Researcher: What surface does this nanobody cover on its target, the mitochondrial palmitoyl-protein thioesterase ABHD10 from Alphaproteobacteria?

Modeller: Mostly loops, one rich in methionine and another in glycine, bordered by a helix and a few strands. The structures and outcomes here are all computed, with no experiment behind them.

Researcher: The target sequence is: MTSLVSQSLTVGEEASRRDIGILRRPGKVPGLFWLNGFRSVMMGLKASAIDALGAEKGLSVTRFDYSGLGASGGTFEDGTISRWLEETIAVFGETTGPQILIGSSMGGWLALLLARHLLQTGEKRLSGIVLIAPAVDATHDLIPARLTSEQQARLVATGHVDRDSAYGDGPYRYTKKLLDDGANHLLFGRVIETGCPVHILQGGRDPDVPPAHAQKLLTHILHDPVTYTLIPDGDHRLSRNEDLERLRAAVLGMVQS

The starting nanobody is: DVQLVESGGGSVQAGGSLRLSCAASGKTSDIYAMGWFRQAPGKEREGVAAGFRVENYGYYADSVKGRFTVSLDNAENTVYLQMNSLKPEDTALYYCAATEYESVNFYDPKSYNYWGQGTQVTVSS

Numbering runs sequentially along each chain, without an antibody scheme. Each variant is compared with the template, the best design so far. What does the binder substitution Y32M, in CDR1, do?

Modeller: It is expected to hurt badly. Y32 lies against the target's M43 and hydrogen-bonds to its backbone, whereas with methionine the binder cannot be placed reliably. A flexible chain probably makes a poor stand-in for the flat ring.

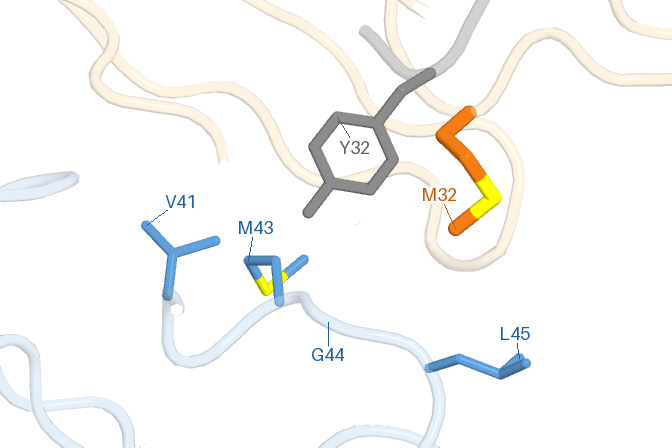
Y32M beside target V41, M43, G44 and L45, with the old side chain gray, the new one orange and target residues blue. Only one of the repeated predictions is pictured each time, with dashes for its possible hydrogen bonds; the text goes by what most predictions agree on, which may be fewer bonds.

Researcher: What about E100F and S103G together, in CDR3?

Modeller: The pair is expected to help, and both enter the template. Position 100 has no lasting target contact with either side chain. S103 grazes the target's R39, S40 and D169, while G103 only grazes V41, and the binder's E102 now rests against V41. Glycine may let the loop settle differently, but neither substitution can be credited alone.

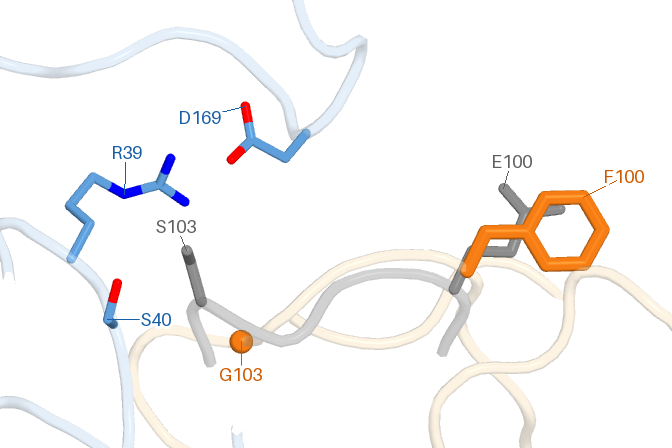
S103G and E100F, with target R39, S40 and D169.

Researcher: And E55F, in CDR2?

Modeller: That should hurt a great deal, so E55 stays. The glutamate touches the target's M43, hydrogen-bonds to S48 and forms a salt bridge with R63, though it also sits near the like-charged D51. Phenylalanine leaves no dependable pose. The polar bonds seem to be worth more than any relief from that repulsion.

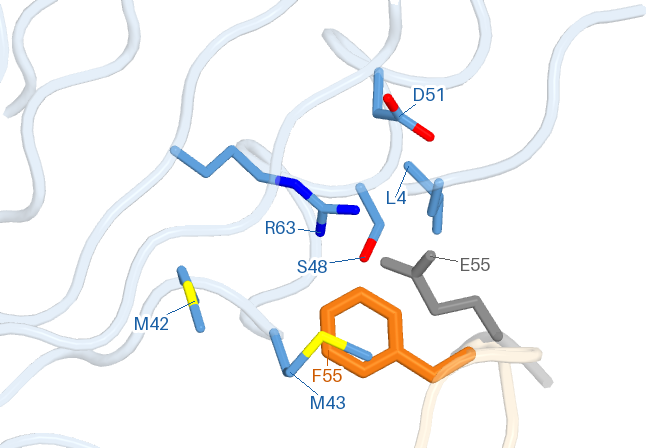
E55F laid onto the earlier design's pose, with target L4, M42, M43, S48, D51 and R63.

Researcher: How does V104Q fare, in CDR3?

Modeller: Little change is expected, and the template keeps valine. V104 nestles against the target's R39, L69 and F76, and its backbone hydrogen-bonds to that of G70. Glutamine gives up the packing but retains the bond, which suggests that the main chain matters more here than the side chain.

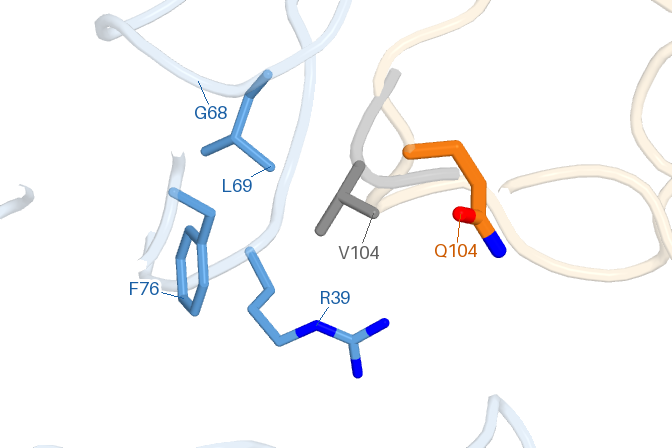
V104Q, with target R39, G68, L69 and F76.

Researcher: What happens with E102I, in the same loop?

Modeller: The prediction is that it hurts severely, and it is dropped. E102 rests against the target's V41, which isoleucine only brushes. A branched hydrophobic side chain may suit this spot less than a flexible charged one, although so small a contact change hardly explains the size of the loss.

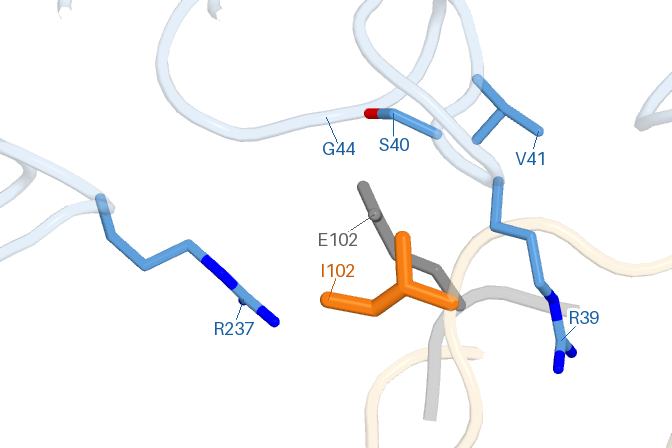
E102I, with target R39, S40, V41, G44 and R237.

Researcher: Suppose Y32T in CDR1 is combined with V54I in CDR2?

Modeller: Together they are expected to hurt greatly, and neither is kept. In the template, Y32 bonds to the backbone of the target's M43, and V54 sits against L45 and S48 in the helix. The variant has no trustworthy pose. Losing the ring would fit the Y32M result, but the two effects cannot be separated.

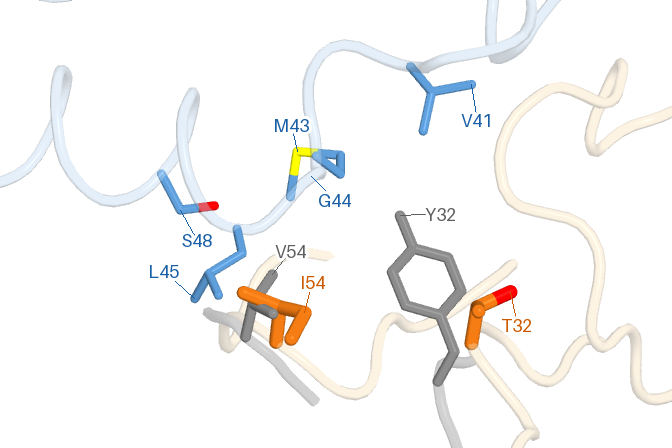
V54I and Y32T, with target V41, M43, G44, L45 and S48.

Researcher: What does G103L do in CDR3?

Modeller: It is expected to hurt, so glycine remains. Either residue merely skims the target's V41, but with leucine the binder's neighbouring E102 loses its packing there. The added bulk gains no real contact and may restrict the shape of the loop.

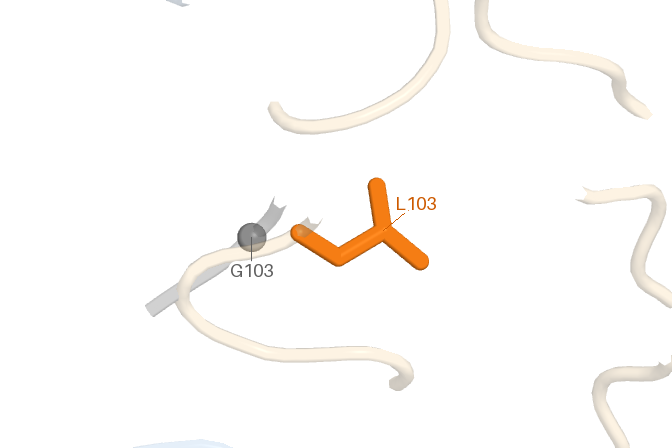
G103L, with no target residue close enough to be drawn.

Researcher: And N105K, further along CDR3?

Modeller: This one is expected to help a great deal, and it joins the template. N105 hardly reaches the target's G70, whereas lysine lies along G68 and hydrogen-bonds to the backbone of G74. A glycine-rich loop leaves its backbone accessible, which plausibly suits a long chain ending in a hydrogen-bond donor. Elsewhere, the binder's V54 gains contact with G44, while its Y59 loses M43 and its E102 loses V41.

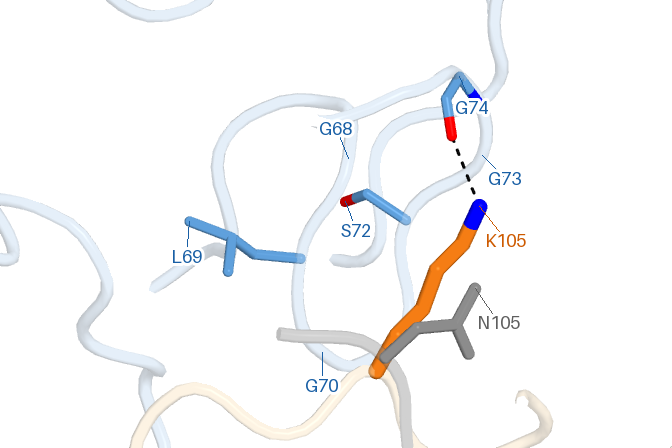
N105K, with target G68, L69, G70, S72, G73 and G74.

Researcher: How about Y57H, in CDR2?

Modeller: It should make no real difference, and the template is unchanged. Tyrosine and histidine both lean against the target's L4, L23 and M43, so the smaller ring apparently covers this hydrophobic patch about as well.

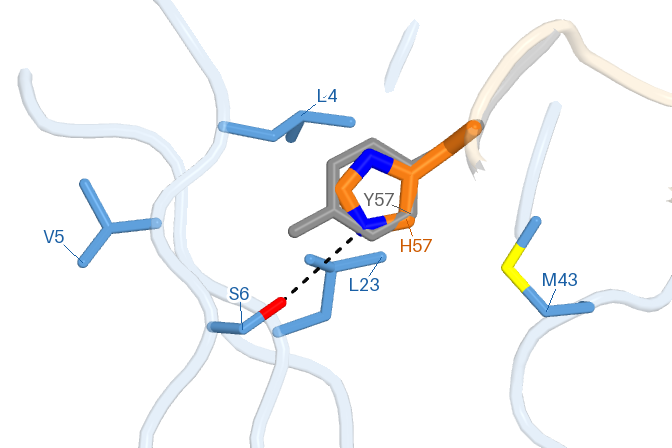
Y57H, with target L4, V5, S6, L23 and M43.

Researcher: And Y57H together with N113G, in CDR3?

Modeller: The expected effect is again neutral, and neither is carried forward. H57 keeps tyrosine's contacts, and position 113 makes no stable contact as asparagine or glycine. The binder's Y59 regains the target's M43, with no evident benefit.

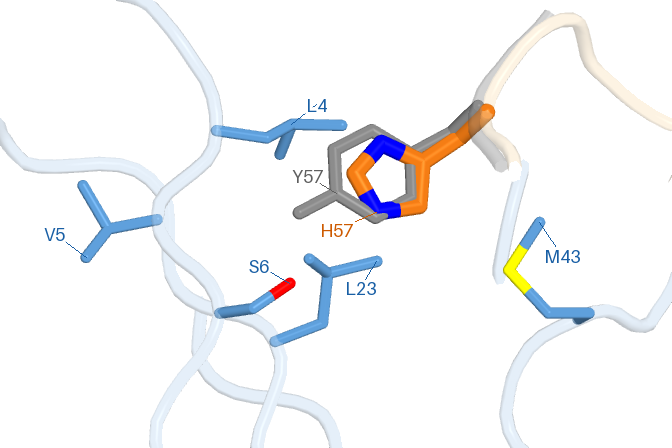
Y57H in the variant that also carries N113G, with target L4, V5, S6, L23 and M43.

Researcher: What comes of E102Q with F106T, both in CDR3?

Modeller: They are expected to hurt heavily and are discarded. F106 fits against the target's V41, M43, G70 and A71, with a backbone-to-backbone hydrogen bond to G70, while threonine only grazes G70. Position 102 goes from light contact with R39, S40, V41, G44 and L45 to light contact with R39 and G44, and the binder's V54 loses G44. The missing ring is a likely cause, though the lost charge may contribute.

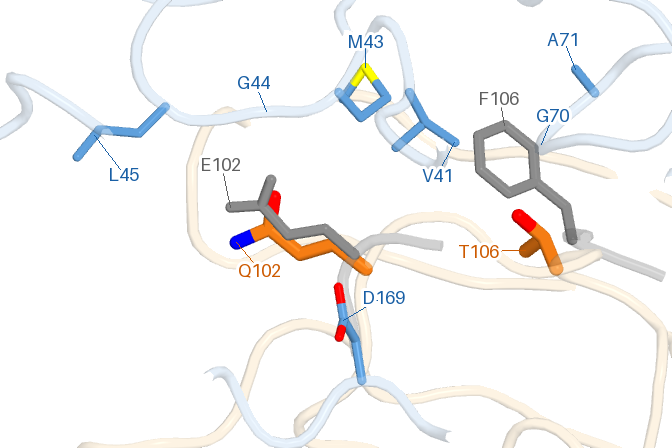
F106T and E102Q, with target V41, M43, G44, L45, G70, A71 and D169.

Researcher: Back in CDR1, what does Y32F do?

Modeller: It is expected to help, and the template takes it. Removing the hydroxyl costs the hydrogen bond to the target's M43 backbone, but the ring now spreads over V41 and G44 as well as M43. The binder's E102 also gains a salt bridge with R237, while its V54 loses M43 and G44. This suggests that the ring, more than the hydroxyl, is what position 32 needs.

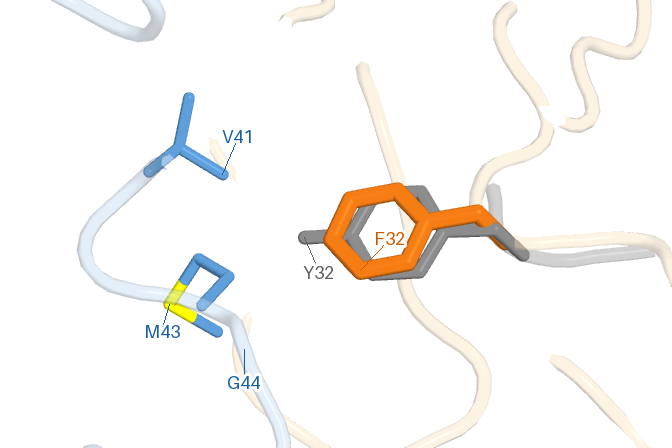
Y32F, with target V41, M43 and G44.

Researcher: What about F32I in CDR1 with F106L in CDR3?

Modeller: The combination should hurt sharply, so both phenylalanines stay. F32 covers the target's V41, M43 and G44, and F106 covers V41, G70 and A71. With aliphatic replacements, no reliable binding arrangement emerges. Hydrophobicity alone seems insufficient at one or both positions, but this variant cannot say which.

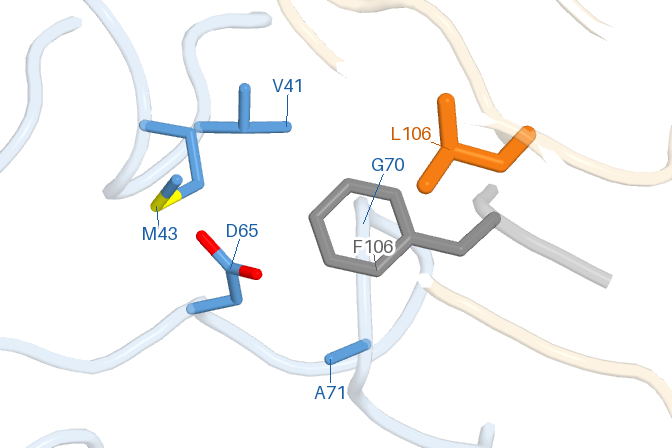
F106L in the variant that also carries F32I, with target V41, M43, D65, G70 and A71.

Researcher: And F32D on its own?

Modeller: Expect it to hurt badly, leaving the template as it is. The ring's contacts with the target's V41, M43 and G44 give way to an uncertain pose. Aspartate is short and charged, so it probably can neither cover this nonpolar surface nor tolerate burial against it.

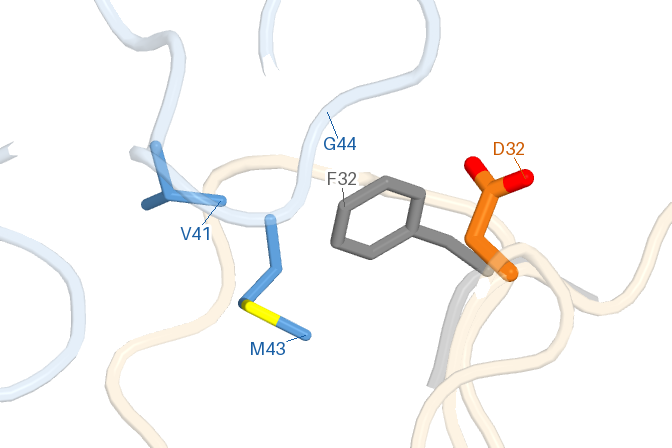
F32D, with target V41, M43 and G44.

Researcher: How do K105L and F106Y fare together in CDR3?

Modeller: They are expected to hurt, and neither is adopted. Leucine touches the target's G68 and L69 but cannot make lysine's hydrogen bond to the G74 backbone. Y106 keeps phenylalanine's contacts and adds a hydrogen bond to D65, and the binder's Y57 picks up M43. Losing the G74 bond may outweigh these gains, though a cost from the new hydroxyl cannot be excluded.

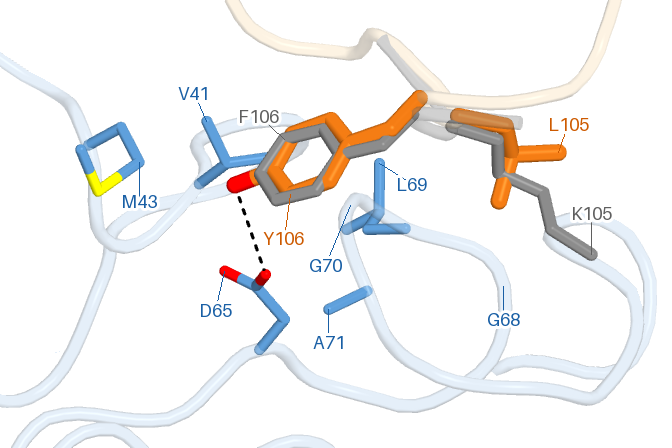
F106Y and K105L, with target V41, M43, D65, G68, L69, G70 and A71.

Researcher: What does V54W do in CDR2?

Modeller: It is expected neither to help nor to hurt much, so valine stays. V54 meets the target's L45 and S48, tryptophan meets G44 and L45, and the binder's E55 gains packing against S48. There seems to be room for bulk, but no reward for it.

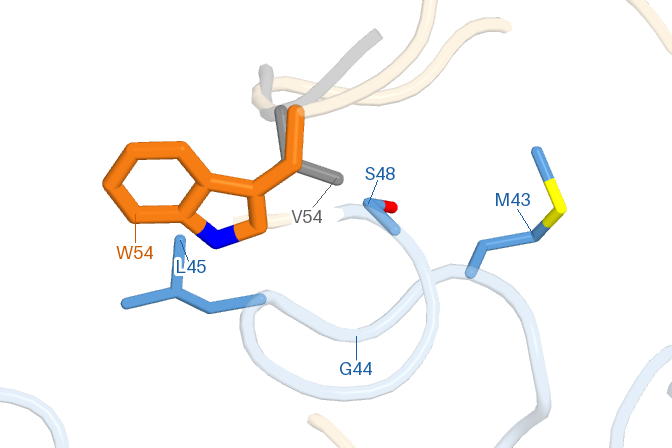
V54W, with target M43, G44, L45 and S48.

Researcher: Which design comes out best overall?

Modeller: The one carrying Y32F, E100F, S103G and N105K. Its interface is modelled with confidence, and it is predicted to be far better than the start. Its sequence is: DVQLVESGGGSVQAGGSLRLSCAASGKTSDIFAMGWFRQAPGKEREGVAAGFRVENYGYYADSVKGRFTVSLDNAENTVYLQMNSLKPEDTALYYCAATFYEGVKFYDPKSYNYWGQGTQVTVSS

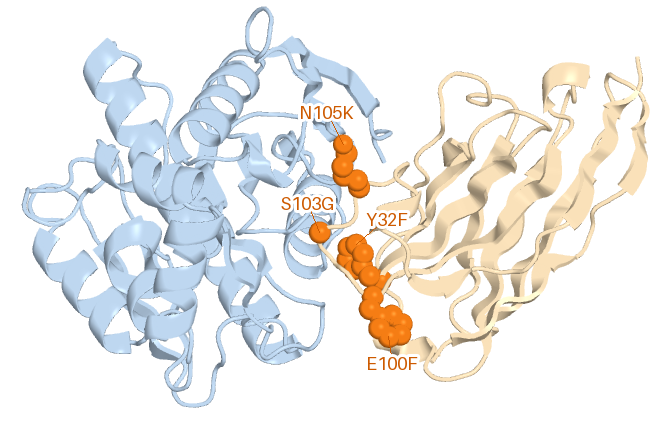
The whole final complex, with the target pale blue, the binder pale orange and the side chains that differ from the start as orange spheres.

Researcher: So what does this target want from a binder?

Modeller: The predictions favor aromatic rings against its loops. At binder position 32, phenylalanine does best, covering the target's V41, M43 and G44. At 106, a ring lies over V41, G70 and A71, though it is only ever replaced alongside another substitution. The binder's F52 and Y59 add cover over M43 and M42 respectively.

Around these, the predictions favor well-placed polar groups: lysine at 105 reaching the target's G74 backbone, glutamate at 55 pairing with R63 and S48, and glutamate at 102, which ends up bridging to R237 despite the nearby D169. The main chain at 104 and 106 bonds to G70, and glycine fares better than leucine at 103. Positions 54, 57, 104 and 113 tolerate the alternatives tryptophan, histidine, glutamine and glycine respectively, without gain.

They argue against nonaromatic residues at 32, bulk at 103, and trading the charged side chains at 55, 102 and probably 105 for hydrophobic ones.